Side-chain swaps in a nanobody against a bacterial acetyltransferase

Target, a bacterial acetyltransferase (possibly one domain of it): MDWQYENGRIYSTDENGELMCEATFIRKENGEMDIDHTYVNPVLRGQGVAAQMMEVVAEYFRKEQLKTTATCSYANIWLKRHEKLYPDILSEDTSDQAVACKIDGKH

Starting nanobody: EVQLVESGGGLVQPGGSLTLSCAASGFTVSNYIMAWYRQAPGKKRELVAYIDPDGYTDYMKSVKGRFTISRDNAKNSVYLQMNSLRAEDTAVYYCAAITARLSYDYWGQGTLVTVSS

The predicted pose of the binder on its target:
Amino acid sequence: MDWQYENGRIYSTDENGELMCEATFIRKENGEMDIDHTYVNPVLRGQGVAAQMMEVVAEYFRKEQLKTTATCSYANIWLKRHEKLYPDILSEDTSDQAVACKIDGKH
Amino acid sequence: EVQLVESGGGLVQPGGSLTLSCAASGFTVSNYIMAWYRQAPGKKRELVAYIDPDGYTDYMKSVKGRFTISRDNAKNSVYLQMNSLRAEDTAVYYCAAITARLSYDYWGQGTLVTVSS
């Protein structure tokens, strides 16, 4: 996939410009980042793209010497599972109280 | 329509056990990270345990060794076995299905667990 890097955003589109995957992050007051959103186009179901996207984001933070938290639930769990590979990008403010709000739930 | 329905909460004495169930419809649980979260009054919601599509599990430190998450694909359900319960485990427990694909997660309504003498 061809990755595009913008301020607060890493993403990829298909040949028609349709969004295929996206991770967004914000800079917190302490200078560290928070990954607040992830998206993978449903057409990519079952292709491991979400994990590939998180690897790209993690390597970017490593290269930039940035530390991050994640309020996005997917990113939060991914970072916890891979903490031995990416301990250098994990914020010391590591409370795992990140909660994604339901958008499509009926409750 | 996607639904997650938790059950199995209740009142239990310290040292007791409970099994929480999460029945899913509208999607296949083995395709998602399935997780249990809990929220005590006045506290932030916290991740308790998760199971990912390949079957890997992990737990928050305070429940590791006492709680077990499991998945039954035939029943499209996820469970949380809670043993050696303590007063600090008192909370509303939520089942969640987590994916990056749709920019959002699915959540159940919650089931209350009270650990009290």
């Amino acid at each position: 996939m061809d990755w595009q890097y913008e301020n607060g955003r890493i993403y990829s589109t298909d040949e028609n410009g349709e969004l295929m995957c996206e991770a967004t992050f914000i800079r917190k007051e302490n200078g560290e980042m928070d990954i607040d959103h992830t998206y993978v186009n449903p057409v990519l179901r079952g292709q491991g793209v979400a994990a590939q996207m998180m690897e790209v984001v993690a390597e970017y933070f490593r290269k930039e010497q940035l530390k991050t938290t994640a309020t996005c639930s997917y990113a939060n769990i991914w970072l916890k599972r891979h903490e031995k590979l990416y301990p250098d990008i994990l914020s010391e403010d590591t409370s795992d109280q990140a909660v994604a709000c339901k958008i499509d739930g009926k409750h | 329509e996607v639904q997650l329905v938790e059950s199995g909460g209740g009142l239990v004495q310290p040292g007791g056990s409970l099994t929480l169930s999460c029945a899913a419809s509208g999607f296949t649980v083995s395709n998602y990270i399935m997780a249990w979260y809990r929220q005590a009054p006045g506290k932030k919601r916290e991740l308790v345990a998760y199971i990912d599509p390949d079957g890997y599990t992990d737990y928050m430190k305070s429940v590791k060794g006492r709680f077990t998450i499991s998945r039954d694909n035939a029943k499209n359900s996820v469970y949380l076995q809670m043993n050696s319960l303590r007063a600090e485990d008192t909370a509303v427990y939520y089942c969640a299905a987590i994916t990056a694909r749709l920019s959002y997660d699915y959540w159940g309504q919650g089931t209350l667990v009270t650990v009290s003498s």

Every structure and binding outcome here came from a computed prediction, and none was measured.

Step 1. Asp105Ile, in the nanobody's CDR3, scored far below the starting design. Asp105 had formed a hydrogen bond with target Ser73, which an isoleucine side chain cannot do. Losing that bond was a plausible cause, but the variant could not be placed reliably on the target, so its contacts were unknown.

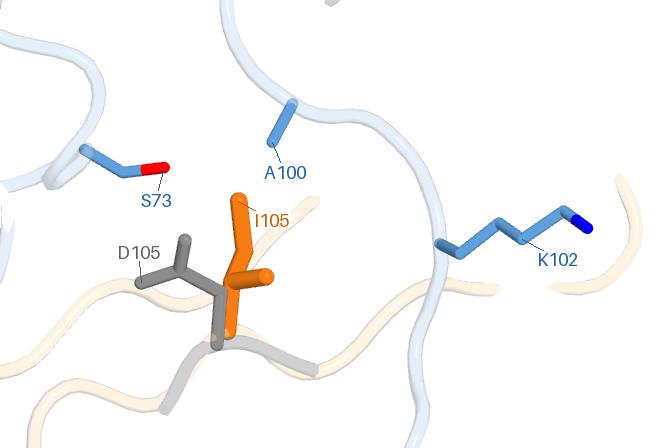
Asp105Ile, with the old side chain in gray, the new one in orange, and target Ser73, Ala100 and Lys102 in blue. These views use one predicted model apiece and draw its polar contacts as dashes; a bond that most other predictions lack is treated as absent in the text.

Step 2. Tyr50Met, in CDR2, was predicted to impair binding severely. The tyrosine had rested against Ile77 and Lys80 on a target helix, and the variant had no dependable binding position. A flexible methionine may have been a poor substitute for a broad, rigid ring. The starting design remained the running best.

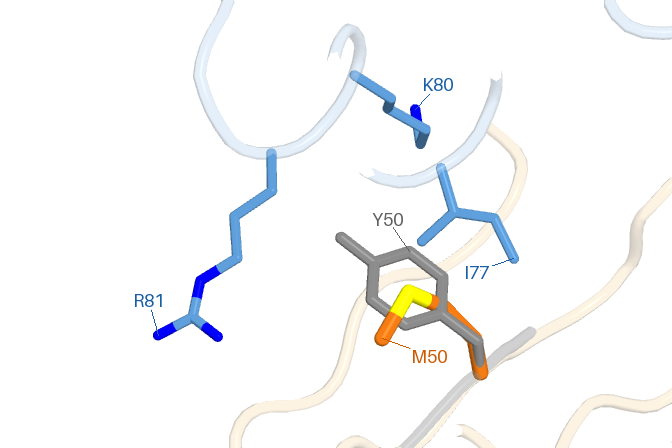
Tyr50Met laid onto the earlier design's pose, beside target Ile77, Lys80 and Arg81.

Step 3. The CDR3 swap Ser103Gly scored about level with the running best and was not kept. Serine had hydrogen-bonded to target His37, whereas glycine only grazed target His37, Thr38, Tyr39 and Lys102. The bond apparently contributed little, or the added backbone freedom made up for it.

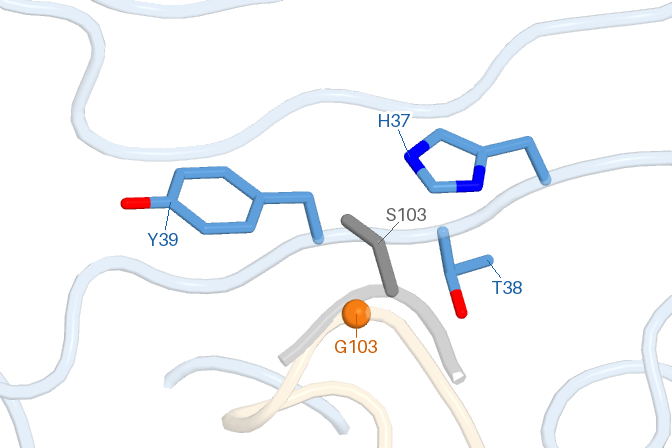
Ser103Gly beside target His37, Thr38 and Tyr39.

Step 4. Asp52Glu in CDR2, together with Thr99Asp and Ser103Gly in CDR3, was predicted to improve binding. The longer Glu52 preserved the salt bridge to target Arg81. Position 99 went from brushing target Tyr74 to having no consistent partner, and Gly103 gave up the bond to target His37, only skimming Thr38. Elsewhere, framework Tyr37 gained a hydrogen bond to target Asn76 and framework Leu47 settled against target Lys80. Binder Ala100 lost its backbone bond to target Val40, and binder Asp58 came near the like charge of target Glu83. The new framework contacts may have outweighed these costs, but no single swap could be credited. All three were carried forward in the new running best.

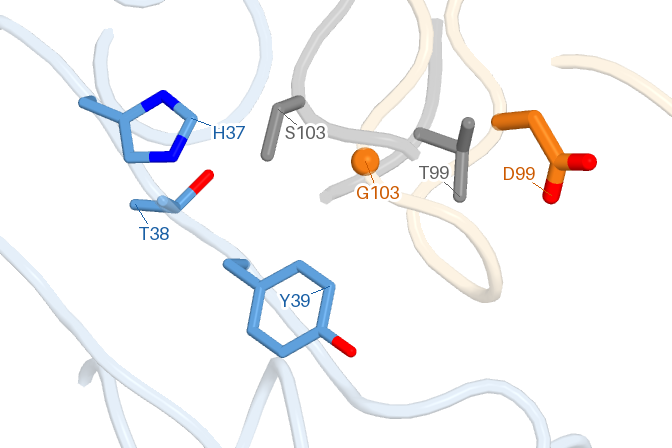
Ser103Gly and Thr99Asp with target His37, Thr38 and Tyr39.

Step 5. Combining Tyr50Glu and Tyr56Gln in CDR2 with Asp105Asn in CDR3 gave a design that scored far below the running best. Tyr50 had lain against target Ile77, Lys80 and Arg81, Tyr56 against Arg81, and Asp105 had bonded to target Ser73. No reliable complex emerged. Removing both rings probably cost packing that an acid near the basic residues could not replace, although the lost charge at 105 could also have mattered.

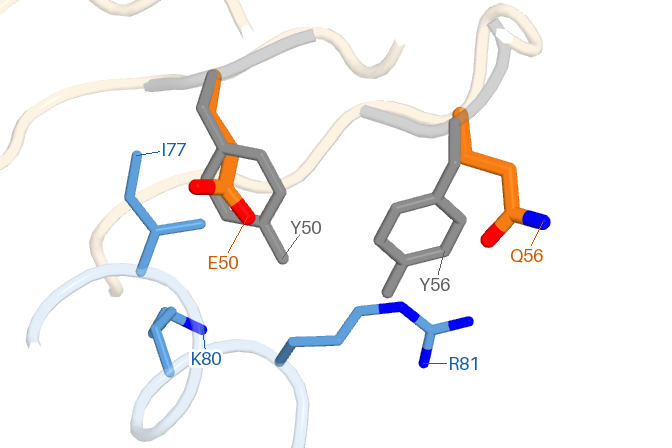
Tyr50Glu and Tyr56Gln laid onto the earlier design's pose, with target Ile77, Lys80 and Arg81.

Step 6. The CDR3 swaps Ile98Leu, Leu102Ile and Asp105Ala were together predicted to impair binding greatly. Ile98 had fitted against target Ser73, Tyr74 and Ile77, and Leu102 against target Pro42 and Arg45. The variant's placement was too uncertain to read. Alanine could not have kept the side-chain bond from position 105 to target Ser73, which echoed step 1, but altered branching at 98 and 102 may have added to the loss.

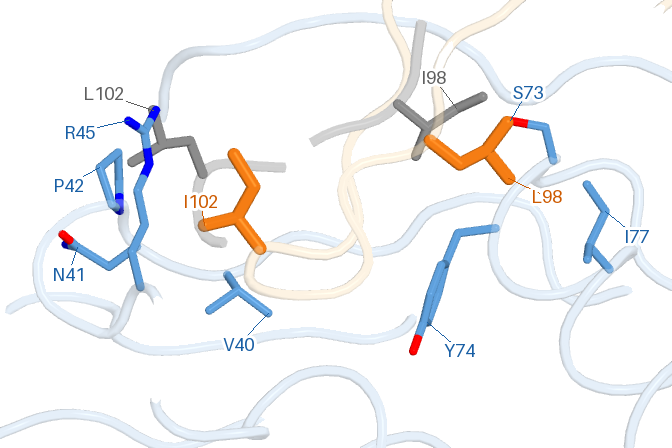
Leu102Ile and Ile98Leu with target Val40, Pro42, Arg45, Ser73, Tyr74 and Ile77.

Step 7. On its own, Ile98Ser scored far below the running best. The serine touched target Ser73 and hydrogen-bonded to it, but lacked isoleucine's contacts with target Tyr74 and Ile77. The nanobody shifted, bringing its Tyr37 against Ser73 and its Asp105 into a bond with that residue's backbone. Nonpolar bulk at 98 appeared to be worth more than the added hydrogen bonds.

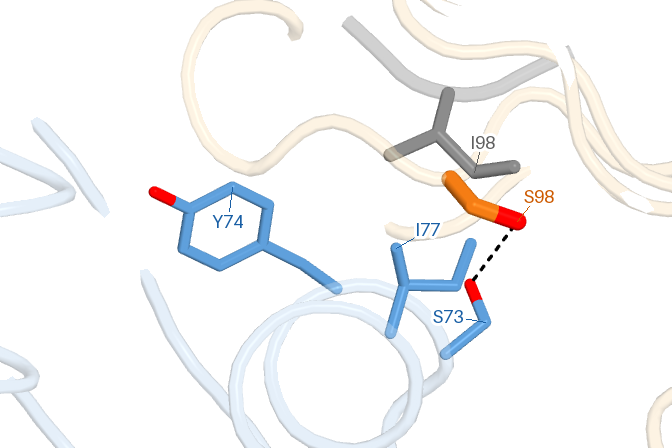
Ile98Ser beside target Ser73, Tyr74 and Ile77.

Step 8. With Asp99Ser, Arg101Glu and Leu102Tyr in CDR3, the design scored below the running best. Position 99 had no stable target contact before or after. Glu101 lay against target Arg45, as the arginine had, and added a hydrogen bond to the backbone of target Gly46. Tyr102 kept leucine's contact with Arg45 but not with target Pro42, and the nanobody moved. A poorer fit at 102 was one possible cause, though this step did not separate the swaps.

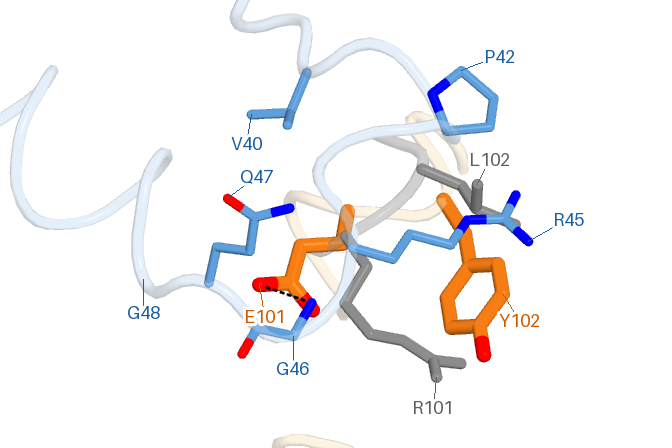
Leu102Tyr and Arg101Glu with target Val40, Pro42, Arg45 and Gly46.

Step 9. Tyr56Phe in CDR2, with Ala100Ile and Asp105Glu in CDR3, was predicted to impair binding sharply. Each new residue kept its predecessor's partner: Phe56 met target Arg81, Ile100 met target Tyr74, and Glu105 bonded to target Ser73. Binder Glu52 gained packing against Arg81, while binder Arg101 came close to the positive charge of target Arg45. That repulsion may have contributed, but the contacts did not explain so large a drop.

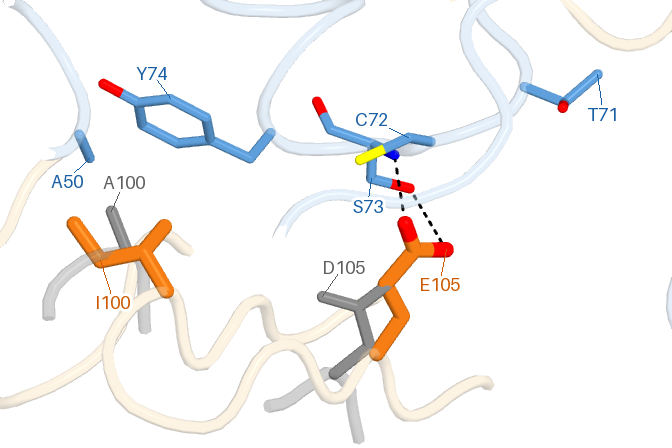
Asp105Glu and Ala100Ile with target Ala50, Thr71, Cys72, Ser73 and Tyr74.

Step 10. The single CDR2 swap Asp58Gln scored far below the running best. Asp58 had formed a salt bridge with target Lys80 while sitting near the negative target Glu83. Glutamine still touched Lys80 and hydrogen-bonded to Glu83, but the bridge disappeared, as did a bond from the backbone of binder Tyr59 to Lys80. Holding the lysine seemed to matter much more than relieving the repulsion.

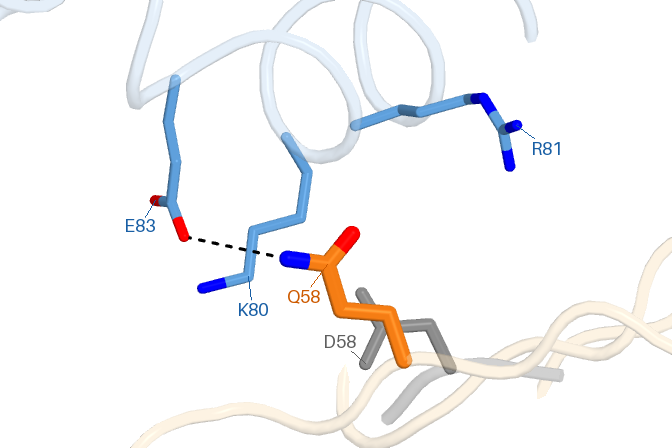
Asp58Gln beside target Lys80, Arg81 and Glu83.

Step 11. A variant carrying Ala35Trp in CDR1, Tyr56Gln in CDR2 and Gly103His in CDR3 was predicted to impair binding heavily. Ala35 had made only glancing contact with target Ile77, as had Gly103 with target Thr38, while Tyr56 had leaned on target Arg81. No trustworthy arrangement was found. Large side chains may have crowded the small sites, and the missing ring at 56 was another candidate.

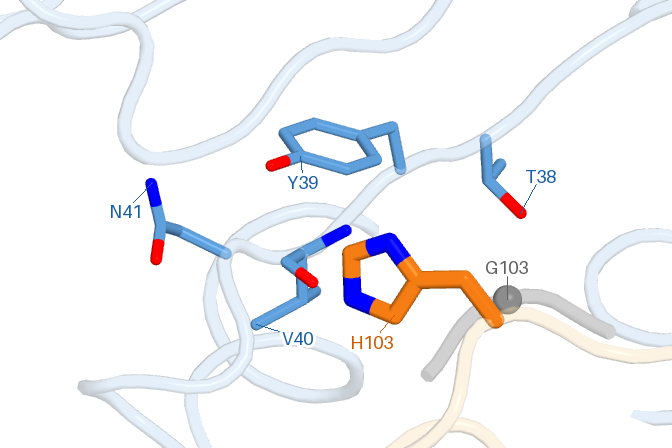
Gly103His laid onto the earlier design's pose, near target Thr38, Tyr39, Val40 and Asn41.

Step 12. Tyr59Asp, in CDR2, scored below the running best. Tyr59 had bonded to target Lys80 through its backbone, whereas Asp59 made no lasting contact. The nanobody shifted, losing the salt bridge from its Asp58 to Lys80 and the bond from its Tyr37 to target Asn76, although its Asp54 gained a bridge to target Arg81. The tyrosine side chain may therefore have helped indirectly, by positioning this stretch of backbone.

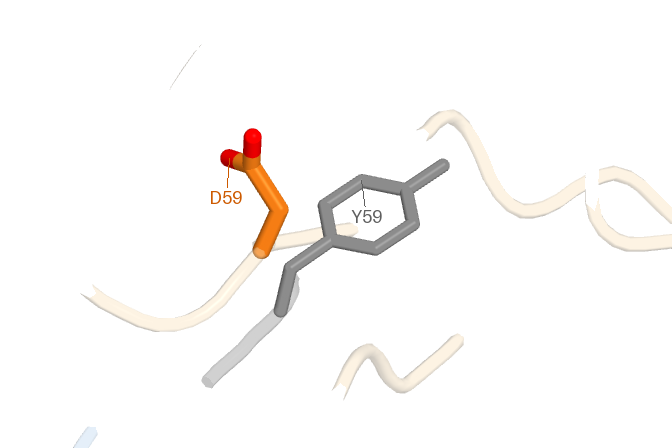
Tyr59Asp, with no target residue close enough to be drawn.

Step 13. Tyr59Ala in CDR2, joined by Ile98Leu and Ala100Arg in CDR3, scored far below the running best. Tyr59 had bonded to target Lys80, Ile98 had covered target Ser73, Tyr74 and Ile77, and binder Ala100 had touched Tyr74. With no reliable model of the new complex, the cause stayed open. A long, charged arginine may have fitted badly in alanine's place, but both other positions had already proved sensitive to single swaps.

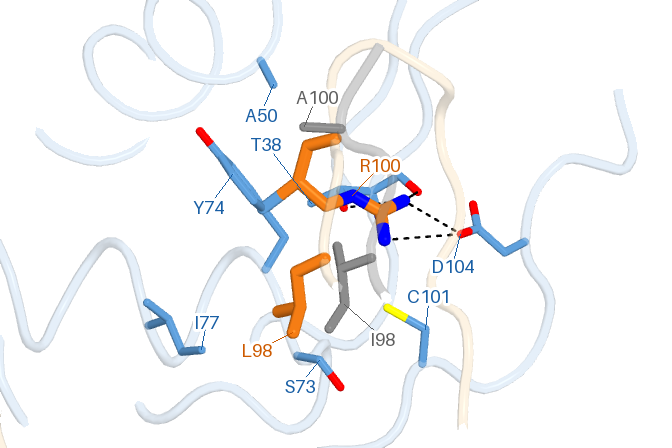
Ile98Leu and Ala100Arg with target Thr38, Ala50, Ser73, Tyr74 and Ile77.

Step 14. Together, Tyr56Asn in CDR2 and Arg101Trp and Asp105Gln in CDR3 were predicted to impair binding greatly. Asn56 lost the tyrosine's hold on target Arg81. Trp101 spread from target Arg45 onto Gly46 and Gly48, and Gln105 kept the bond to target Ser73 while also reaching its backbone and target Cys101. In the shifted complex, binder Asp99 bridged to Arg45 and binder Ile33 left target Tyr74. The added contacts apparently did not repay the loss of the ring at 56, the charge at 105, or both.

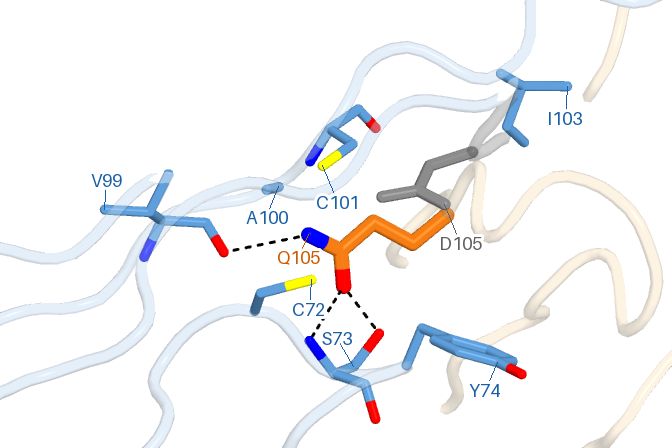
Asp105Gln with target Cys72, Ser73, Tyr74 and Cys101.

Step 15. Arg101Glu alone, in CDR3, scored far above the running best and replaced it. Glutamate kept the contact with target Arg45 and added a hydrogen bond to the backbone of target Gly46. Binder Asp99 now formed a salt bridge with Arg45, and binder Asp105 gained packing against target Ser73, though binder Ile33 lost target Tyr74. Exchanging a positive charge for a negative one probably made the loop a better match for Arg45. The same swap had been part of step 8, so that loss pointed to Asp99Ser, Leu102Tyr or both.

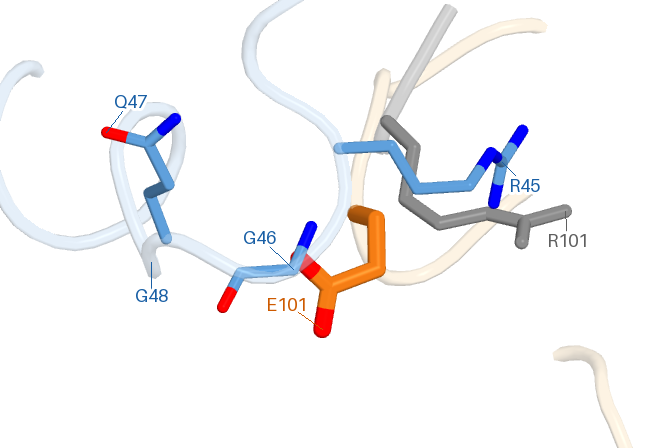
Arg101Glu beside target Arg45, Gly46, Gln47 and Gly48.

Step 16. Glu52Ser, in CDR2, left predicted binding essentially unchanged and was not kept. The salt bridge to target Arg81 became a hydrogen bond, and binder Asp54 formed a bridge to that arginine instead, which may have compensated. Binder Ile33 also regained target Tyr74, and framework Lys44 was no longer near the like charge of target Lys28.

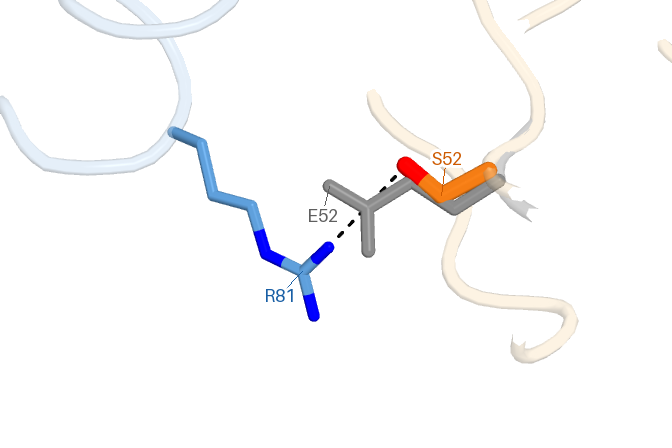
Glu52Ser beside target Arg81.

The best design overall came from step 15. It carried Asp52Glu, Thr99Asp, Arg101Glu and Ser103Gly, scored far above the start, and had a confidently predicted interface.

Final nanobody: EVQLVESGGGLVQPGGSLTLSCAASGFTVSNYIMAWYRQAPGKKRELVAYIEPDGYTDYMKSVKGRFTISRDNAKNSVYLQMNSLRAEDTAVYYCAAIDAELGYDYWGQGTLVTVSS

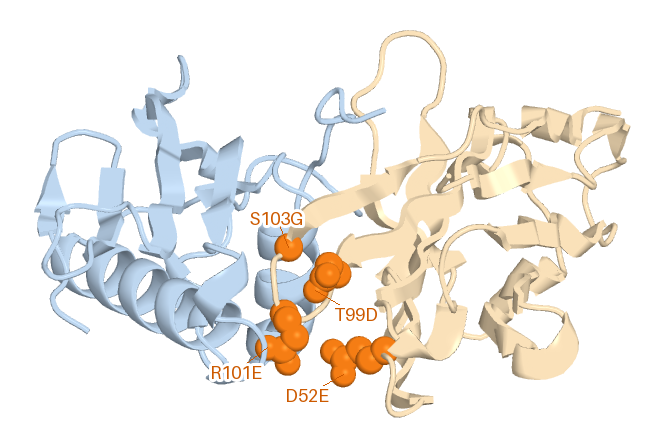
The whole final complex, with the target in pale blue, the binder in pale orange, and the side chains that differ from the start as orange spheres.

Along the target's helical surface from Ser73 to Arg81, the predictions favored nonpolar and aromatic side chains flanked by acids. Single swaps supported the binder's Tyr50 ring against Ile77 and Lys80, its bulky Ile98 against Tyr74 and Ile77, its Asp58 paired with Lys80, and its Asp105 bonded to Ser73. Binder Tyr59 seemed to play a supporting part, while the case for a ring at 56 rested only on combined swaps. Binder Ile33, Tyr37 and Leu47 also met this surface but were never varied, and position 52 accepted either an acid or serine opposite target Arg81.

Around target Arg45 and Gly46, the predictions favored an acidic CDR3, above all Glu101, with Asp99 supplying the salt bridge and Leu102 lying against target Val40, Pro42 and Arg45. They disfavored keeping arginine at binder position 101, trading nonpolar packing at 98 for hydrogen bonds, and neutralizing Asp58. Every design that replaced binder Asp105 also scored far lower, even when its bond to target Ser73 survived.